Precorrin-6A reductase from Eubacteriales poses a problem of mixed chemistry. Its binding site combines a region rich in arginine and lysine with hydrophobic helix faces and an exposed strand edge, so a binder must accommodate charges, nonpolar surface and backbone hydrogen bonding together. All structures and binding outcomes here are computed predictions, and none comes from an assay.

Target sequence: MILVLAGTQEGRITAELLQQSGFMVKVSTVTGYGAELLKKQGVNNLLTGQLDEQALIRQLRDGIELLVDATHPFAVIGSKTAIAAANEVGIPYLRLERPRESLPQDPLVIYVESLEESLMAAHNLGKKVWFSTLGGKNMRLLYEAAKGFGARLVVRVLPERQSLNTCFELDIKPSEIIALQGPCSLEVNKALYGQYGAEVVLTKDSGSAGGVKEKVQAAIELGIPIIVWQRPKITYPLMVNTPGEVLAYAKENLGGSLCKRE

Starting minibinder, 89 residues: SRVQRNINLLAFIVIAMGEKGEFEVEVVKISGVPFVVVSKNPPNLLDLDGPEEDDEQDDDPNQFMAVFVVDSKEEAEEIAKALKEFVSS

Predicted complex (target, then binder):
Amino acid sequence: MILVLAGTQEGRITAELLQQSGFMVKVSTVTGYGAELLKKQGVNNLLTGQLDEQALIRQLRDGIELLVDATHPFAVIGSKTAIAAANEVGIPYLRLERPRESLPQDPLVIYVESLEESLMAAHNLGKKVWFSTLGGKNMRLLYEAAKGFGARLVVRVLPERQSLNTCFELDIKPSEIIALQGPCSLEVNKALYGQYGAEVVLTKDSGSAGGVKEKVQAAIELGIPIIVWQRPKITYPLMVNTPGEVLAYAKENLGGSLCKRE
Amino acid sequence: SRVQRNINLLAFIVIAMGEKGEFEVEVVKISGVPFVVVSKNPPNLLDLDGPEEDDEQDDDPNQFMAVFVVDSKEEAEEIAKALKEFVSS
Repeated sequence: MILVLAGTQEGRITAELLQQSGFMVKVSTVTGYGAELLKKQGVNNLLTGQLDEQALIRQLRDGIELLVDATHPFAVIGSKTAIAAANEVGIPYLRLERPRESLPQDPLVIYVESLEESLMAAHNLGKKVWFSTLGGKNMRLLYEAAKGFGARLVVRVLPERQSLNTCFELDIKPSEIIALQGPCSLEVNKALYGQYGAEVVLTKDSGSAGGVKEKVQAAIELGIPIIVWQRPKITYPLMVNTPGEVLAYAKENLGGSLCKRE
Repeated sequence: SRVQRNINLLAFIVIAMGEKGEFEVEVVKISGVPFVVVSKNPPNLLDLDGPEEDDEQDDDPNQFMAVFVVDSKEEAEEIAKALKEFVSS
């Protein structure tokens, strides 16, 4: 059996691909959102909720032969926990890491290594309308910083209950909330920045699945500075970049884990 | 007007994300707040906890949802009426 830690679209695709290829797959996701997406893709062997190291060790000892870490690039603690748990149990750990996108070198694109650096860079630019694509998790610190610097904050979040309730708790006005799920083209990003009067954009380097290239290019074309919070640097024991590479590894190393077809 | 700008933005997003007939428009309430929802094959995000580490753009090409927060139910109905006409034209 293969345990997939799914926190990304590519992780969900990988779980489906492994299951369709005859592997027994269990999928761990932190939220009901991830679980609902997986069920729609026909993946039903699910664990929902956060697993600490000891809980993960217990799961791995229950017939798991491969741990696939397909968590978000910014979920550093989760990946370190997974590496430690797999090592303790003595099973293979495989990272599915989003490919890094080549981003333009441009004076408008400012690379930073933390949320705090992002907030300070926005302040130092002296811009009064901050357009955030940092998601719901970072919203409280972002709001407090913008308010403290006298800037107006426009937030883009997924249309999900917790992020929207956080906006209302912070008294963020309807005119400053963008709740949107789905791929945003270059032209959609430009329309959003323009309509909301963005003077600086704050984003994460989430890779192609996060649309970071389209967000950056839209800012450049509009002459708006964009602050890119770079992906945390982790050394993974073994890493691949595509669902197909995960399947290839599983076929080569786990021939006994295939489900019987007859 | 602010209402018209919101209608124009949402109509533009519909055109950019697919074909008009693929989209549904409705007015919903979440925690007492009125919303205009424009969707194509949406997951049930509004009834679920969100991701802990989110991409604000989770790229599922078979799904789309835009939720527009408005100042009042009257504004929501006005926007939704215009968009329903637009997507069915």

The binder meets this site with its first helix, its strands and a long acidic loop. Each variant is built on and compared with the reference, the best design so far, which is initially the starting sequence.

The first variant combines Leu45→Phe and Val69→Pro. Binder Leu45, in the loop, rests against target Tyr33, Pro159, Glu160 and Gln181, while Val69, in the third strand, meets target Phe168, Pro174 and Ile177. The pair is predicted to be neutral and is not kept. Phe45 retains leucine's partners and Pro69 loses only Phe168, suggesting that both positions accept other nonpolar shapes.

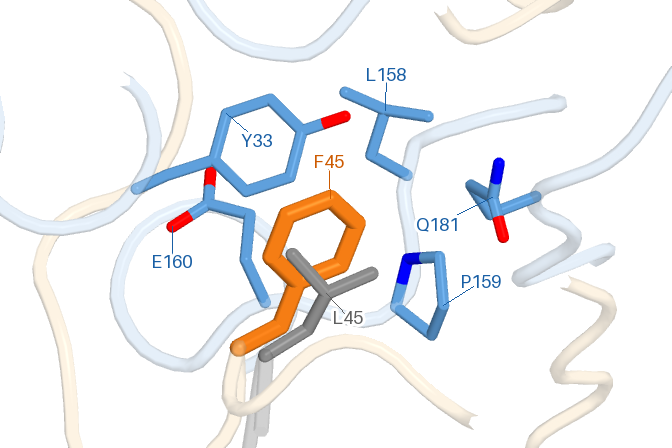
Leu45→Phe, with the old side chain gray, the new one orange, and target Tyr33, Pro159, Glu160 and Gln181 blue. In every panel, a dashed line is a polar contact in that particular model; the text goes by what most predictions agree on, which may be fewer bonds.

Arg5→Thr, Asn44→Asp and Asp59→Asn come next. Helical Arg5 grazes target Gln195; in the loop, Asn44 has no stable partner, and Asp59 touches target Ala209 and bonds through its backbone to target Gln9. Predicted binding is essentially unchanged, so the reference stands. Asn59 still hydrogen-bonds to Gln9 and the other positions stay peripheral, which probably explains the tolerance.

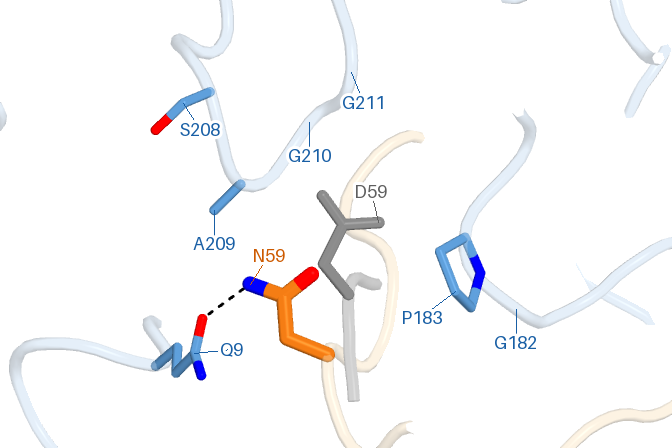
Asp59→Asn beside target Gln9, Pro183 and Ala209.

Leu9→Arg and Phe12→Tyr alter the binder's first helix. Leu9 lies against target Ala191, Leu192 and Gln195, and Phe12 against target Glu187, Val188 and Ala191. This variant is predicted to weaken binding and is dropped. Arg9 reaches target Tyr196 and hydrogen-bonds to the Gln195 backbone, while Tyr12 leaves Glu187 and Val188. Added polarity seems to shift the helix on this largely nonpolar face, though neither swap is tested alone.

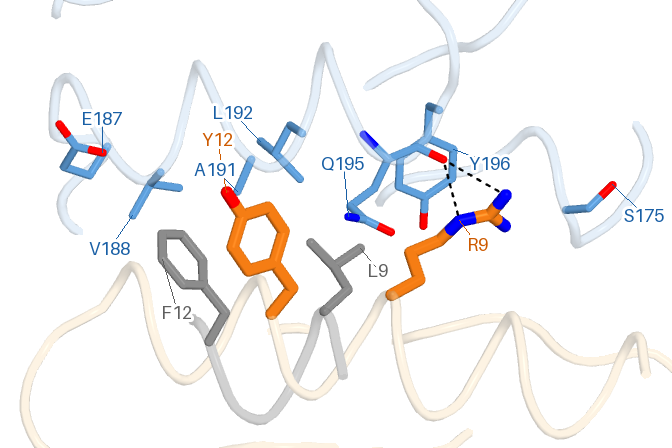
Leu9→Arg and Phe12→Tyr with target Val188, Ala191, Leu192, Gln195 and Tyr196.

Another variant carries Met17→Gln, Asp54→Ser and Glu56→Gln. Helical Met17 touches target Pro183. In the loop, Asp54 hydrogen-bonds to target Gly136 and Lys204, and Glu56 contacts target Arg156 and pairs with Lys215. The swaps are predicted to be neutral and are left behind. Gln17 and Gln56 bond to the backbones of Pro183 and Arg156 respectively, while Ser54 makes little contact and the Lys215 salt bridge disappears. The new hydrogen bonds may offset the losses.

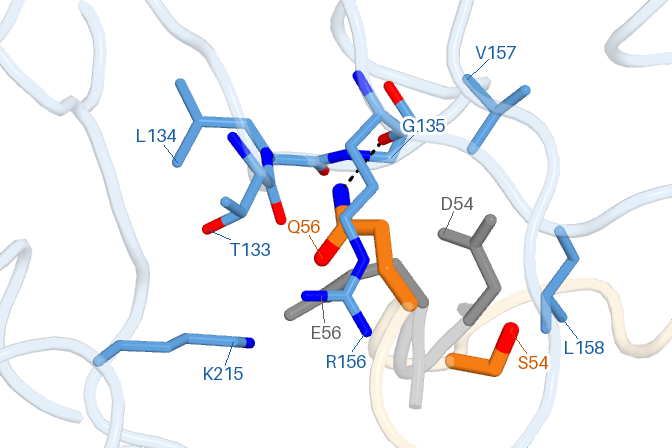
Glu56→Gln and Asp54→Ser among target Gly135, Arg156, Leu158 and Lys215.

Phe12→Met and Leu45→Val change the ring over target Val188 and the leucine beside target Tyr33 and Pro159. Together they are predicted to destabilize the complex severely, and the reference stays. Met12 keeps only target Ala191, Val45 has no lasting contact, and neighboring loop residues lose backbone hydrogen bonds to target Arg161 and Tyr33. Since phenylalanine is tolerated at binder position 45, valine may be too short, although the missing ring at 12 could also be responsible.

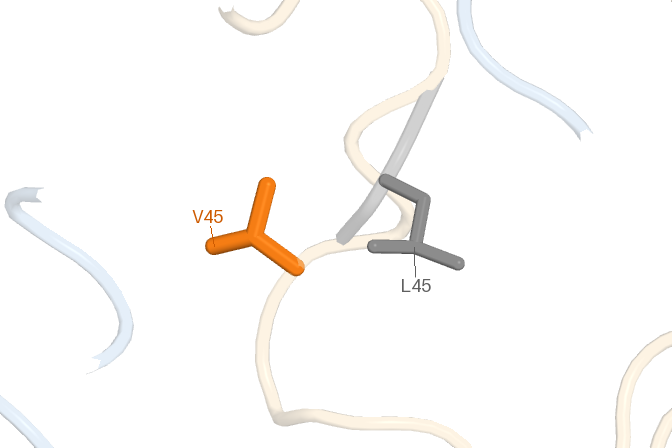
Leu45→Val, with the old binder laid onto the new pose.

Arg5→Ser, Ile13→Val and Phe35→Asp span the helix and second strand. Arg5 brushes target Gln195, Ile13 brushes target Val188 and Leu192, and Phe35 covers target Leu164 and Phe168. The combination is predicted to be strongly deleterious and is discarded. No reliable bound structure emerges, so new contacts cannot be read. A carboxylate facing a hydrophobic patch is a plausible cause, because it would give up water without gaining a partner.

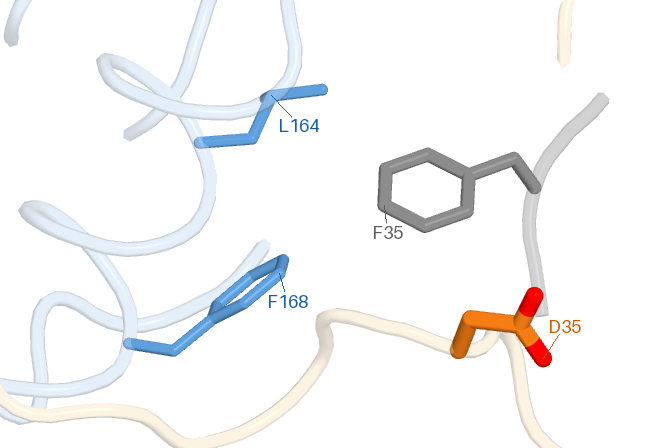
Phe35→Asp near target Leu164 and Phe168, with the variant laid onto the earlier design's pose.

Ile30→Leu and Phe35→Ile involve the same patch. Ile30, in the binder's first strand, only skims target Arg161 and Leu164, near where Phe35 sits. The pair is predicted to strengthen binding and becomes the reference. Leu30 now settles against target Arg161, Leu164 and Phe168, Ile35 makes no steady contact, and binder Leu45 gains a backbone hydrogen bond to Arg161. Leucine branches farther from the backbone than isoleucine, which may let position 30 take over the patch.

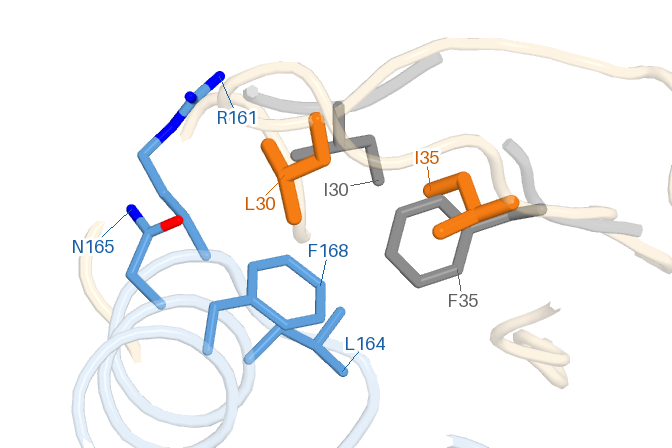
Ile30→Leu and Phe35→Ile with target Arg161, Leu164, Asn165 and Phe168.

Gln57→His and Gln63→His are both loop swaps. Gln57 touches target Ala209 and Gly210 and bonds to the Gly211 backbone, while Gln63 sits loosely near target Lys40. Their predicted effect is negligible, and neither is retained. His57 keeps only Ala209, but His63 hydrogen-bonds to Lys40, perhaps an even trade.

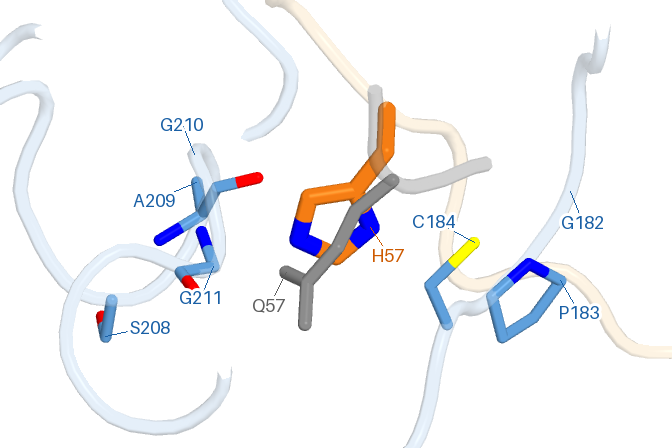
Gln57→His beside target Pro183, Ala209, Gly210 and Gly211.

Phe12→Leu is combined with Glu53→Tyr and Asp55→His. Phe12 still covers target Glu187, Val188 and Ala191. Both loop acids touch target His72, with Glu53 forming salt bridges to target Lys137 and Lys204, and Asp55 to Arg98. The variant is predicted to destabilize the complex and is set aside. The new side chains make only glancing contact, and those salt bridges vanish. Lost charge pairing and thinner helix packing could each contribute.

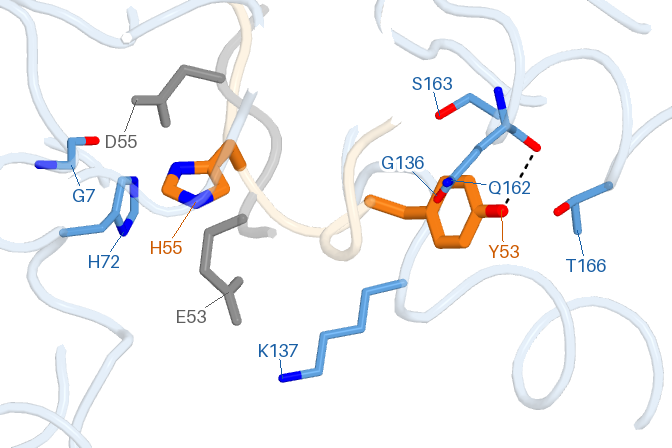
Glu53→Tyr and Asp55→His near target His72, Gly136 and Lys137, with the old binder laid onto the new pose.

Asp58→Ser and Phe68→Leu replace a loop residue hydrogen-bonded to target Gln181 and a third-strand residue just reaching target Tyr196. These swaps are predicted to be beneficial, and both enter the reference. Ser58 touches Gln181 without the hydrogen bond, Leu68 remains marginal, and binder Gln57 gains a backbone bond to target Ala209. Serine might ease repulsion within the acidic loop, but other contacts are lost and the structure offers no clear explanation.

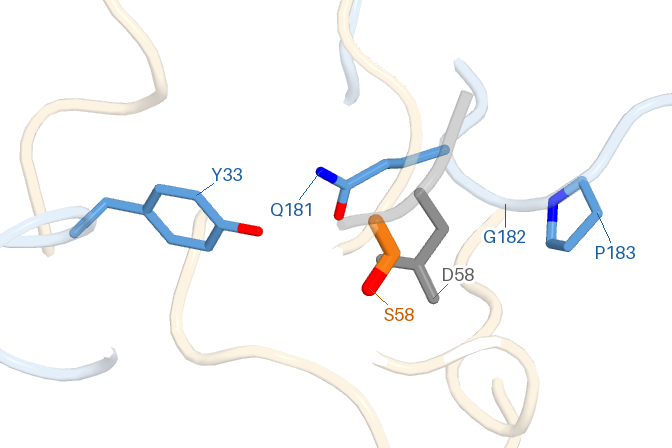
Asp58→Ser with target Tyr33, Gln181, Gly182 and Pro183.

Asp47→Asn, Asp59→Pro and Ala66→Ile follow. Loop Asp47 grazes target Arg161, and third-strand Ala66 grazes target Ala179 and Leu180. Asp59 now contacts target Gln9 and Leu37 and pairs with Arg12. The set is predicted to leave stability about the same, so the reference holds. Ile66 rests on Leu180, possibly compensating for the salt bridge and backbone hydrogen bond that Pro59 gives up.

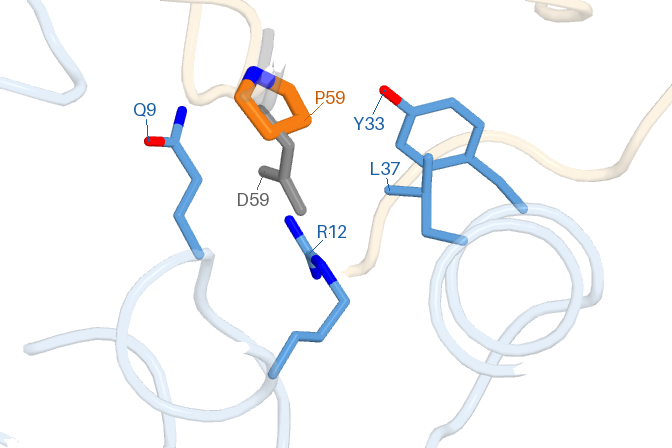
Asp59→Pro near target Gln9, Arg12, Tyr33 and Leu37.

Leu9→Lys comes with Asp59→Thr. Binder Leu9 lies across target Ala191, Leu192, Gln195 and Tyr196, and Asp59 has its salt bridge to target Arg12. Binding is predicted to weaken sharply, and both swaps are rejected. Lys9 abandons Ala191 and Leu192, binder Phe12 loses target Glu187 and Val188, and Thr59 touches only target Gln9. Position 59 changes in neutral variants too, so the likelier cause is charge at binder position 9, echoing the arginine variant.

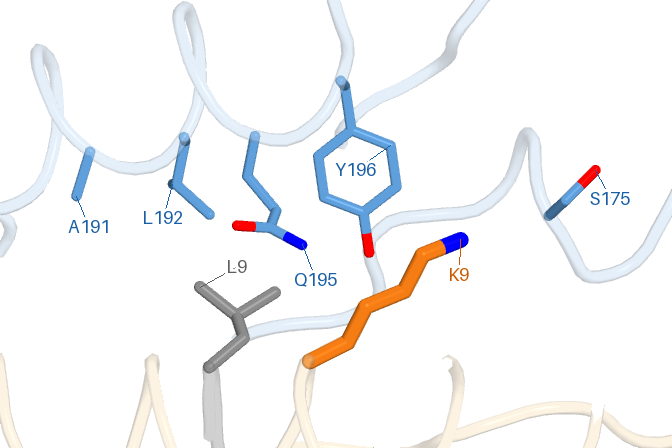
Leu9→Lys with target Ala191, Leu192, Gln195 and Tyr196.

Leu30→Tyr, Ala66→Ile and Val69→Pro all lie in the binder's strands. Leu30 contacts target Arg161, Leu164 and Phe168, Ala66 sits near target Leu180, and Val69 meets target Phe168, Pro174 and Ile177. This variant is predicted to stabilize the complex and becomes the reference. Tyr30 keeps only Leu164, Ile66 engages Leu180, and Pro69 retains valine's partners. Binder Ser31 and Leu46 also gain packing on target Phe168 and Pro159 respectively. Broader nonpolar coverage may explain the gain. Ile66 and Pro69 each appear earlier in neutral variants, but with different companions, so Tyr30 cannot take sole credit.

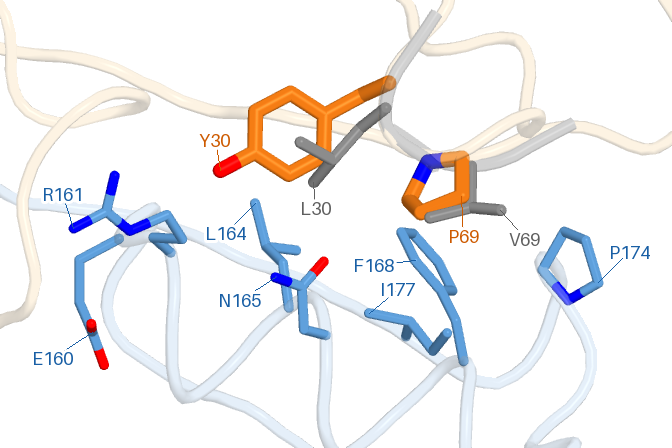
Val69→Pro and Leu30→Tyr with target Arg161, Leu164, Phe168, Pro174 and Ile177.

Glu56→Val and Asp71→Leu make two loop acids hydrophobic. Glu56 now forms salt bridges with target Arg156 and Lys215 and backbone bonds with target Gly182 and Ala209, whereas Asp71 hardly reaches target Pro174. The pair is predicted to be deleterious and is not adopted. Leu71 gains contact with Pro174, but Val56 loses those polar interactions. Glutamine at 56 is tolerated in an earlier background, so valine's short, branched, nonpolar form may matter more than the missing charge.

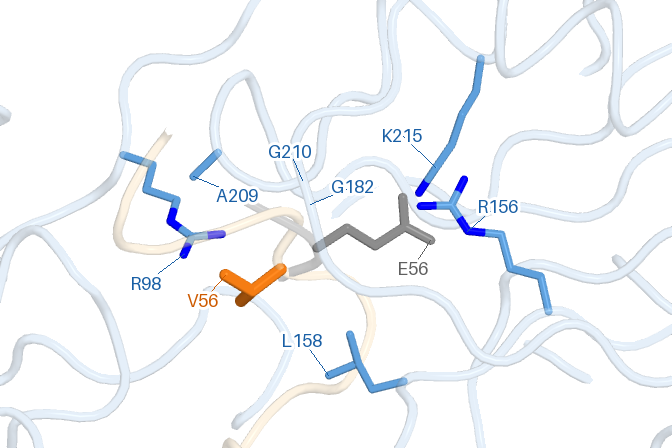
Glu56→Val among target Arg156, Gly182, Ala209 and Lys215.

The best design overall carries Ile30→Tyr, Phe35→Ile, Asp58→Ser, Ala66→Ile, Phe68→Leu and Val69→Pro, and is predicted to bind far more strongly than the start.

Its sequence: SRVQRNINLLAFIVIAMGEKGEFEVEVVKYSGVPIVVVSKNPPNLLDLDGPEEDDEQSDDPNQFMIVLPVDSKEEAEEIAKALKEFVSS

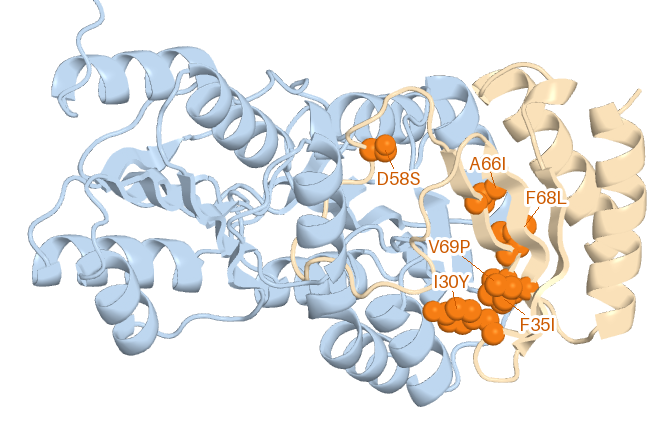
The whole final complex, with the target pale blue, the binder pale orange and side chains that differ from the start as orange spheres.

The predictions favor a binder that supports a polar loop with hydrophobic anchors. On the helix, they favor Leu9 and Phe12 against target Val188, Ala191 and Leu192, although every swap at those positions comes with others. Binder position 45 suits a large nonpolar residue, leucine or phenylalanine, beside target Tyr33 and Pro159. In the strands, the favored designs place leucine or tyrosine at 30 against target Leu164. The best also has Ile66 on target Leu180 and Pro69 near target Phe168 and Pro174, while binder Met65 and Val67 keep their backbone pairing with the target strand.

In the loop, the predictions favor acids at 53 and 55 facing target Lys137, Lys204 and Arg98, a long polar side chain at 56, and serine at 58, tested only alongside Leu68. Binder positions 44, 47, 57, 59 and 63 appear more forgiving. The changes to avoid are positive charge at 9, an acid at 35, a shortened side chain at 45, and replacements that strip the polar contacts from 53, 55 or 56.